# A nanobody at the strand-and-loop surface of a Bacillales esterase

A loop phenylalanine is the most distinctive residue of this site on the target, an esterase from Bacillales. In the starting complex, the nanobody binder gathers its CDR2 around this aromatic residue, while CDR1 and CDR3 meet a nearby strand and loops. All structures and binding effects described here come from computation rather than measurement.

Target sequence: MEIAETTIEVRYAETDQMGVVYHNNYLVWMEIGRTRLIEKLGFRYFDMEEAGYLSPVLDVHIHYGKPLRYGQKAVVKTWIKGYDGLRVTYGYEICYEDTNEVAITGETQHVCVTKEDFRPVSLRRTFPNWHEAYLKALE

Starting nanobody: QVQLVESGGGLVQAGGSLRLSCAASGFKRPPTLAAWYRQAPGKEREWVAAILILEGRTKYADSVKGRFTISRDNAKNTVYLQMNSLKPEDTAVYYCYVFSDREYWGQGTQVTVSA

Computed backbone of the complex, before any changes:
């Protein structure tokens, strides 16, 4: 199983009036982790987009176990949780850097679509190297 | 038992408006992608509009840009197509398309635009 790790320093602008990371910013951190994982597998979203395709987020699940605060560092761990040739599911853990304790968990589901009309396409036919990499990385 | 229930079709004069609805039910996971297609007699089915339901991004065929608007009401699991400034060329059977666990198609609703 391939796991990408990304360290995030919590920024003041990412926190609310109580000094706690505003929940929507965890989606940004998950995107960063997902991009790092894809790069670790040898690919870039940019190349998919240049070829006329997008990989939109279809579904998001987040569990907010413990808060992160300004001044802390987080480690975002990202992996392929599921893949069936059409849909990819990414898994995420966001941990406190200093203790390794899990604060937030999540998953996102994605599909490759054409830019023109958002029609779903299989990775096997359209991006065979991505397809093979996701099969090998699957948990 | 997934159901797509299309409504809002009918006869309208050129320059008029219609609003199509596609109510989705019976999905274990909510629909994530929706579109409208149409097919005129003797012609191939063509794409009209699409929406990414979670993020709300939309796309339109060139022939309908500025006249048609696709939207959704996530609380009702319903997708809409607002059709303004209708032309006789818009006469077709309109099909709802939804992607969730797989592709689903509605049975179609007739739109007829008279000169």
């Amino acid at each position: 199983m391939e796991i990408a790790e990304t360290t995030i320093e919590v920024r003041y602008a990412e926190t609310d009036q109580m000094g706690v990371v505003y929940h929507n910013n965890y989606l940004v951190w998950m995107e960063i982790g997902r991009t790092r994982l894809i790069e670790k597998l040898g690919f870039r979203y940019f190349d998919m987009e240049e070829a006329g395709y997008l990989s939109p987020v279809l579904d998001v699940h987040i569990h907010y176990g413990k808060p992160l605060r300004y001044g802390q560092k987080a480690v975002v761990k990202t992996w392929i949780k599921g893949y069936d040739g059409l849909r990819v599911t990414y898994g995420y853990e966001i941990c406190y850097e200093d203790t390794n304790e899990v604060a937030i968990t999540g998953e996102t589901q994605h599909v490759c679509v054409t830019k023109e009309d958002f029609r779903p396409v299989s990775l096997r036919r359209t991006f065979p190297n991505w397809h093979e990499a996701y099969l090998k990385a699957l948990e | 038992q997934v159901q797509l229930v299309e409504s809002g079709g009918g006869l309208v004069q050129a320059g008029g408006s219609l609003r199509l609805s596609c109510a989705a039910s019976g999905f274990k996971r909510p629909p994530t992608l929706a579109a409208w297609y149409r097919q005129a007699p003797g012609k191939e089915r063509e794409w009209v509009a699409a929406i990414l339901i979670l993020e709300g991004r939309t796309k339109y065929a060139d022939s309908v840009k500025g006249r048609f608007t696709i939207s959704r009401d996530n609380a009702k699991n319903t997708v809409y197509l607002q059709m303004n400034s209708l032309k006789p060329e818009d006469t077709a059977v309109y099909y709802c398309y939804v992607f969730s666990d797989r592709e689903y198609w509605g049975q179609g609703t007739q739109v007829t635009v008279s000169a």

Residues are numbered sequentially along each chain, not by an antibody scheme. Each trial modifies the working design, meaning the best one so far, and is compared with it.

## The surface around target Pro120 and Phe118

The first trial makes F99D in CDR3, where the binder's Phe99 rests against target Leu86 and Pro120. With this substitution, the modelled complex seems more loosely bound, and the starting design is kept. The variant cannot be placed reliably on the target. A likely reason is that aspartate removes a broad nonpolar surface and brings a charge, costly to strip of water, to partners that cannot compensate it.

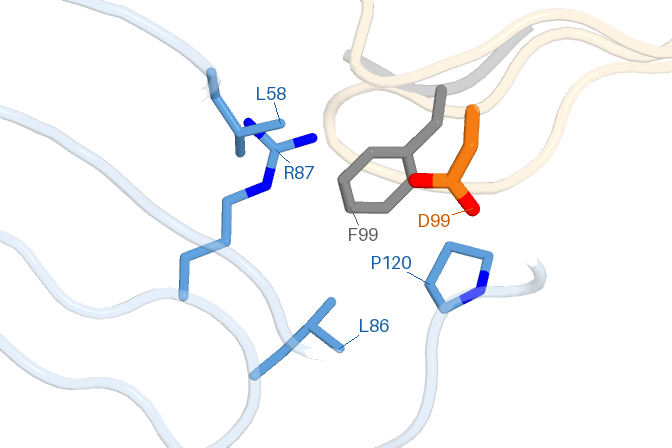
F99D is shown near target Leu58, Leu86, Arg87 and Pro120, with the old side chain in gray, the new one in orange and target residues in blue. Only one of the repeated predictions is pictured each time, with dashes for its possible hydrogen bonds; the text counts only contacts that most of the models share.

L33Y+F99Y puts tyrosine at that same position and at Leu33 in CDR1, which also touches target Pro120. The calculations indicate that the pair disfavors complex formation, and it is set aside. No dependable binding geometry emerges. Extra bulk at position 33 or a buried hydroxyl at either site could be responsible, but the trial does not separate them.

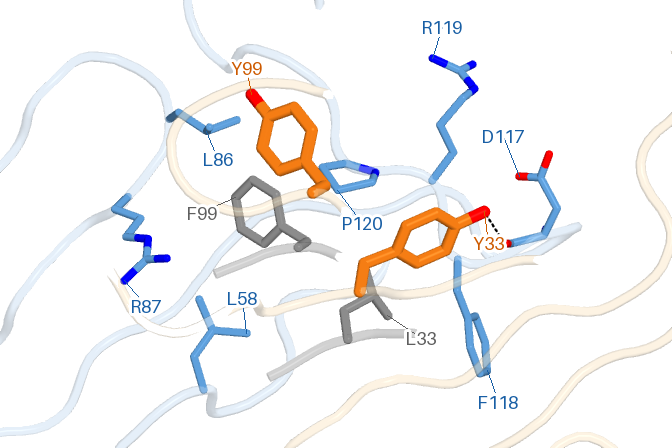
L33Y+F99Y is shown with target residues including Leu58, Leu86, Phe118 and Pro120.

L52Y+D101T alters Leu52 in CDR2, which lies against target Pro56 and Phe118, and Asp101 in CDR3, which has a backbone hydrogen bond to target Arg87. Owing to these substitutions, the complex is predicted to weaken, so neither is retained. The new contacts are uncertain. Tyrosine may be too long for the space that leucine fills, although threonine could also have changed the conformation of CDR3.

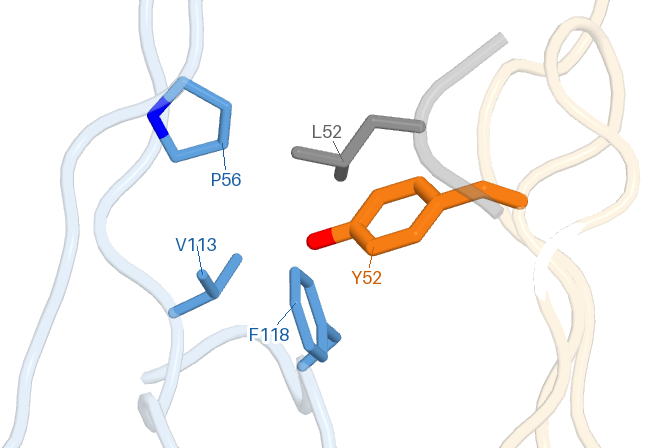
L52Y is shown beside target Pro56, Val113 and Phe118.

L33W changes only the binder's Leu33, the CDR1 partner of target Pro120. Its computed effect on binding, judged against the working design, is a reduction, and leucine stays. The variant has no well-defined placement. Together with the earlier tyrosine variant, this suggests that position 33 has little room for an aromatic ring.

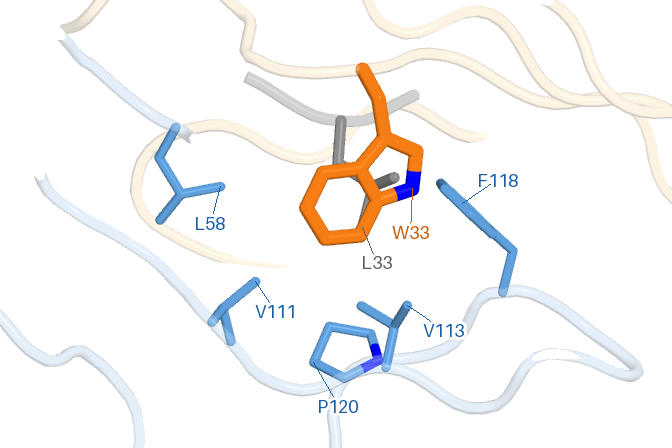
L33W is shown among target Leu58, Val111, Val113, Phe118 and Pro120.

K59M+Y97V replaces Lys59 in CDR2, which lies along target Lys115, Glu116 and Phe118, and Tyr97 in CDR3, which only grazes target Pro120. If the binder undergoes both substitutions, its complex is expected to form less readily, and the pair is dropped. The model gives no trustworthy arrangement to inspect. Methionine removes a positive charge beside an acidic stretch of the target and valine removes an aromatic ring, so either loss may matter.

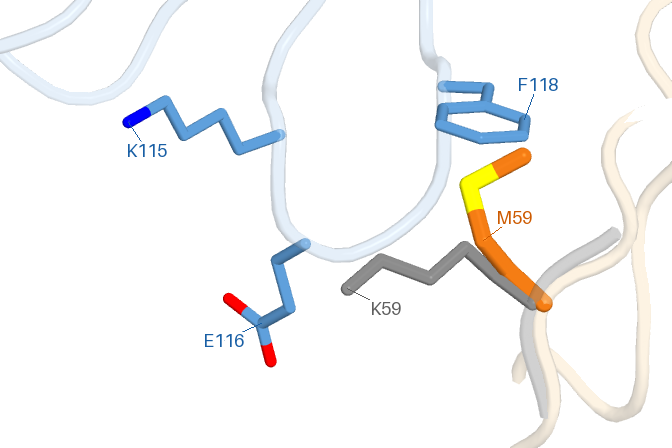
K59M, overlaid on the earlier design's pose, is shown with target Lys115, Glu116 and Phe118.

## CDR1, CDR2 and the strand at target Leu58

L54F+R102D changes Leu54 in CDR2, which contacts target Val57, and Arg102 in CDR3, which just brushes target Arg87. With this pair, the modelled complex seems about as tightly bound, so the working design stands. The binder's Phe54 reaches target Val57, Leu58 and Val60, while its Asp102 has no persistent partner. Elsewhere, binder Tyr97 settles against target Pro120 and binder Phe99 against target Val111. These added contacts bring no clear predicted gain, and do not themselves explain why.

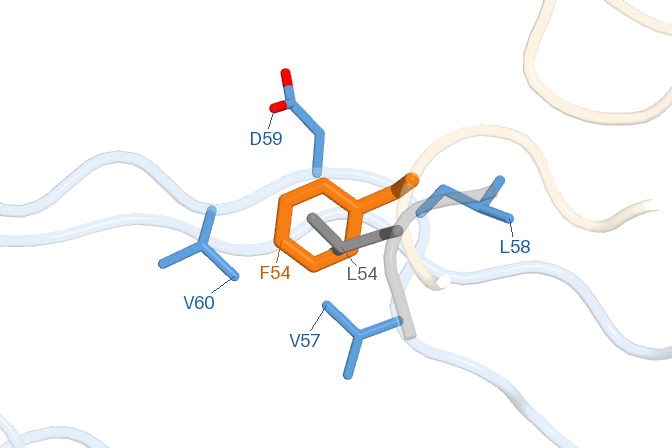
L54F is shown alongside target Val57, Leu58, Asp59 and Val60.

T32Y+L33I changes neighbors in CDR1, where Thr32 touches target Leu58 and Leu33 touches target Pro120. The calculations indicate that the pair favors complex formation, and the variant becomes the working design. Tyr32 and Ile33 keep those respective partners, and binder Phe99 gains contact with target Val111. Tyrosine plausibly covers the strand leucine more fully, while isoleucine reshapes an aliphatic contact without adding volume. Neither substitution can be credited alone.

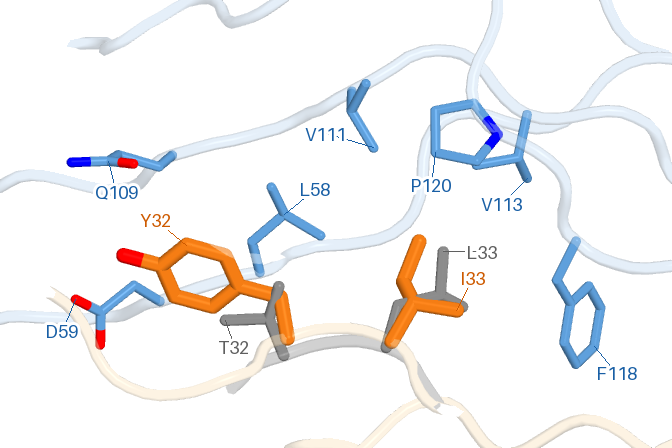
T32Y+L33I is shown with target residues including Leu58, Val111 and Pro120.

A34G removes the methyl group from the next CDR1 residue, Ala34, which has no lasting contact with the target. After this substitution, the complex is predicted to hold much as before, and alanine is kept. Glycine makes no lasting contact either, which probably accounts for the indifference.

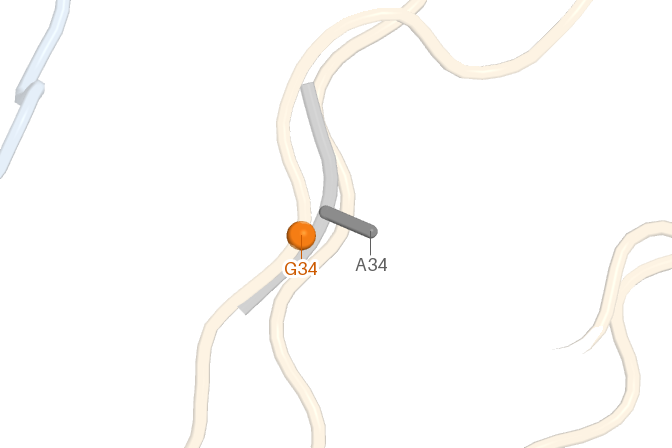
A34G is shown with no target residue near enough to be drawn.

I33L+D101Y restores leucine in place of the binder's Ile33, which touches target Pro120, and replaces its Asp101, now only marginally in contact with target Arg87. The computed effect on binding, relative to the working design, is a large reduction, and both substitutions are discarded. The variant's position on the target is unresolved. Because the starting complex accommodates Leu33, the bulky Tyr101 is a reasonable suspect, but leucine may also fit less well beside the binder's new Tyr32.

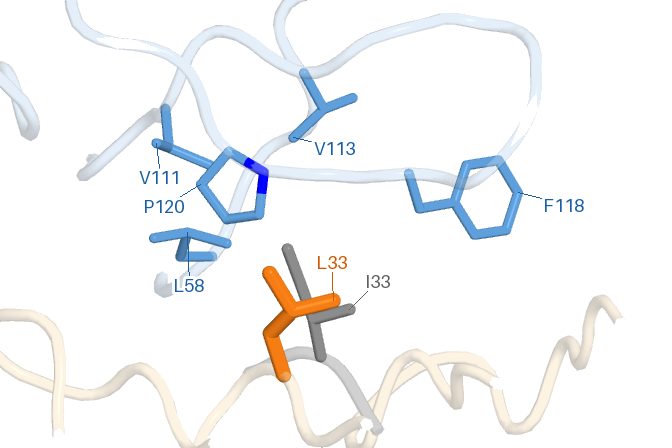
I33L is shown among target Leu58, Val111, Val113, Phe118 and Pro120.

## The charged segment of CDR1

K28T removes a positive charge at the binder's Lys28, which has no regular partner on the target. If the binder takes this substitution, its complex is expected to form about as readily, and the working design is unchanged. Thr28 likewise finds no partner, suggesting that this position lies outside the effective interface.

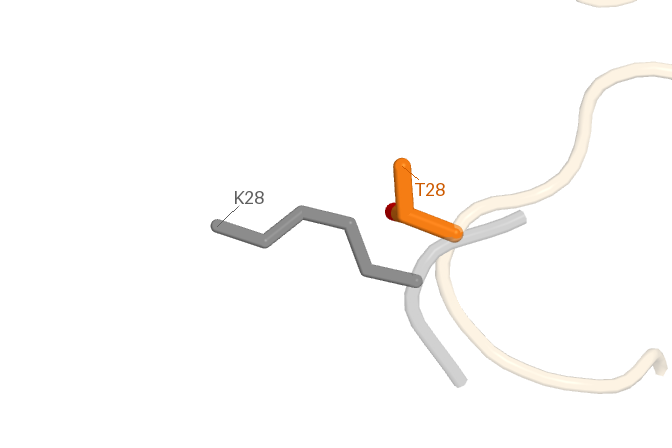
K28T is shown on the binder, with no target residue within drawing distance.

R29E reverses the charge of the adjacent Arg29, which hydrogen-bonds to target Gln109 and sits close to the positively charged target Arg87. Owing to this substitution, the complex is predicted to strengthen, and Glu29 is carried forward. It forms a salt bridge with target Arg87, against which the binder's Phe99 now also rests. Turning repulsion into attraction appears to outweigh the lost hydrogen bond. The contrast with K28T suggests that the placement of a charge matters more than the loop's net charge.

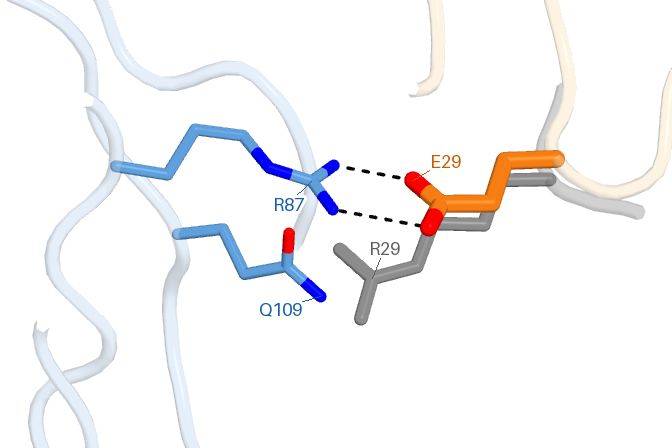
R29E is shown with target Arg87 and Gln109.

## The binder faces over target Phe118 and Leu58

G56N+R57T alters CDR2, where Gly56 makes no sustained target contact and Arg57 leans on target Phe118. With these substitutions, the modelled complex seems more tightly bound, and both enter the working design. Thr57 still touches target Phe118, and Asn56 has no steady partner, so the contacts do not explain the gain. A shorter side chain at position 57 may lose less freedom on binding, or the pair may adjust the shape of the loop.

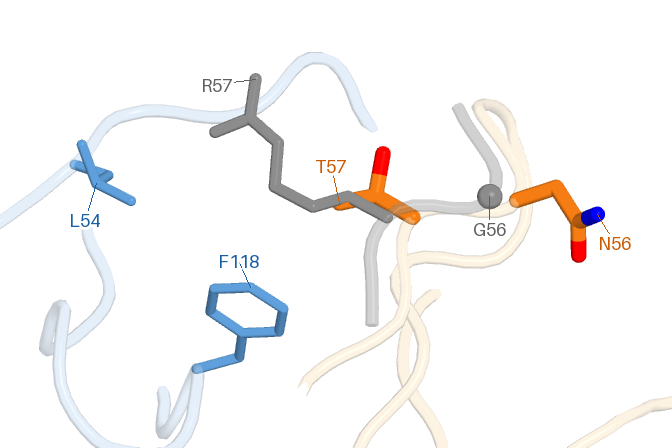
G56N+R57T is shown near the target's Leu54 and Phe118.

Y32W+S100W introduces tryptophan at the binder's Tyr32, which covers target Leu58, and at Ser100 in CDR3, which has a backbone hydrogen bond to target Arg87. The calculations indicate that the pair strongly disfavors complex formation, and it is not adopted. Trp32 touches target Leu58 and Asp59, Trp100 preserves the backbone bond, and binder Glu103 meets target Arg119. However, target Arg87 loses both its salt bridge to binder Glu29 and its contact with binder Phe99, which may contribute to the decline.

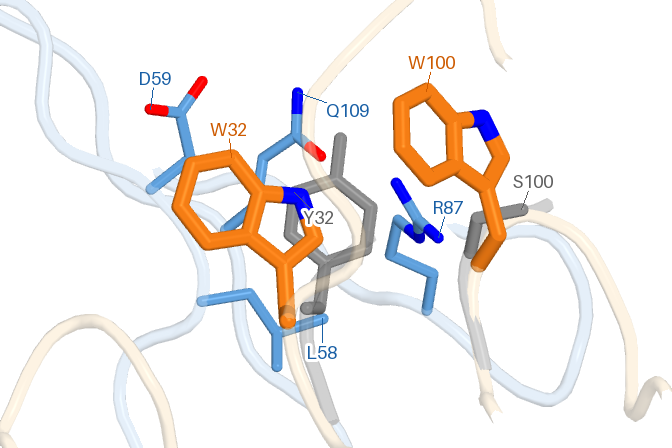
Y32W+S100W is shown with target Leu58, Asp59, Arg87 and Gln109.

Y32W alone replaces the tyrosine over target Leu58 while leaving the binder's Ser100 in place. Its predicted effect on binding, judged against the working design, is again a large reduction, and Tyr32 remains. Trp32 once more reaches target Leu58 and Asp59, this time without the losses at target Arg87. Those losses are therefore not needed for the penalty, and the separate effect of S100W is unknown. The larger ring may crowd the strand or shield target Asp59 from water.

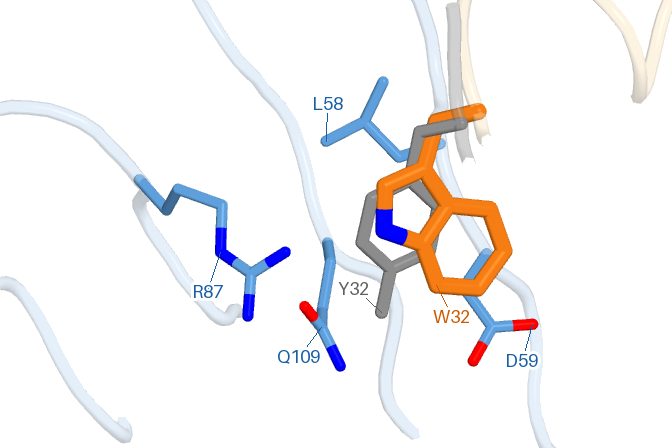
Y32W is shown with target Leu58, Asp59, Arg87 and Gln109.

A50W+Y97F changes Ala50 in CDR2, which sits against target Phe118, and Tyr97 in CDR3, which now contacts target Arg119. If the binder undergoes this pair, its complex is expected to form far less readily, so the working design is kept. No reliable bound structure is obtained. Tryptophan probably overfills a space suited to a methyl group, although loss of the tyrosine hydroxyl may also contribute.

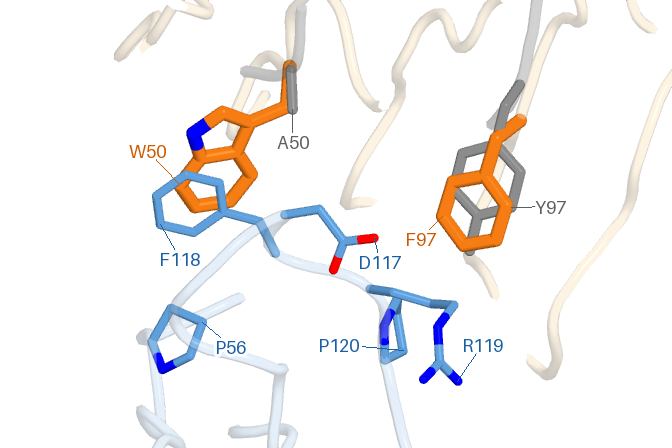
A50W+Y97F is shown with target Pro56, Asp117, Phe118, Arg119 and Pro120.

## The interface as a whole

The best design overall carries R29E+T32Y+L33I+G56N+R57T. It is predicted to bind far better than the starting nanobody, and its interface is modelled with confidence.

Final nanobody: QVQLVESGGGLVQAGGSLRLSCAASGFKEPPYIAAWYRQAPGKEREWVAAILILENTTKYADSVKGRFTISRDNAKNTVYLQMNSLKPEDTAVYYCYVFSDREYWGQGTQVTVSA

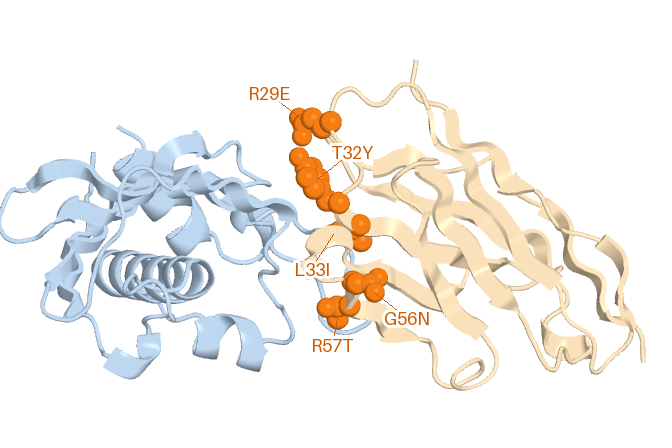
The whole final complex is shown with the target in pale blue, the binder in pale orange and the side chains that differ from the start as orange spheres.

The predictions favor a largely nonpolar center built from closely sized side chains. In CDR1, this means Tyr32 over target Leu58 and the aliphatic Ile33 between target Leu58 and Pro120. In CDR3, it means the hydrophobic ring of Phe99 against target Leu86, Arg87, Val111 and Pro120. In CDR2, the small Ala50, aliphatic Leu52 and compact Thr57 (introduced together with Asn56) surround target Phe118, while the binder's Leu54 lies along target Val57 to Asp59.

Around this center, the predictions favor complementary polar groups, most clearly an acidic residue at binder position 29 facing target Arg87, which also hydrogen-bonds to the backbone at binder Ser100. In the final model, binder Glu103 forms a salt bridge with target Arg119, and binder Tyr97 rests against that arginine. Binder Lys59 hydrogen-bonds to the backbone of target Lys115. Two framework residues, never varied, also take part: Tyr37 hydrogen-bonds to target Asp117 and Arg119, and Trp47 lies against target Glu116 and Asp117.

On the binder, the predictions argue most directly against arginine at position 29, tryptophan at 32 or 33, and aspartate at 99. Large aromatics at 50, 52 or 101 and removal of Lys59 are also suspect, though only on the evidence of paired substitutions. Overall, the modelled site favors matched size and charge over added bulk.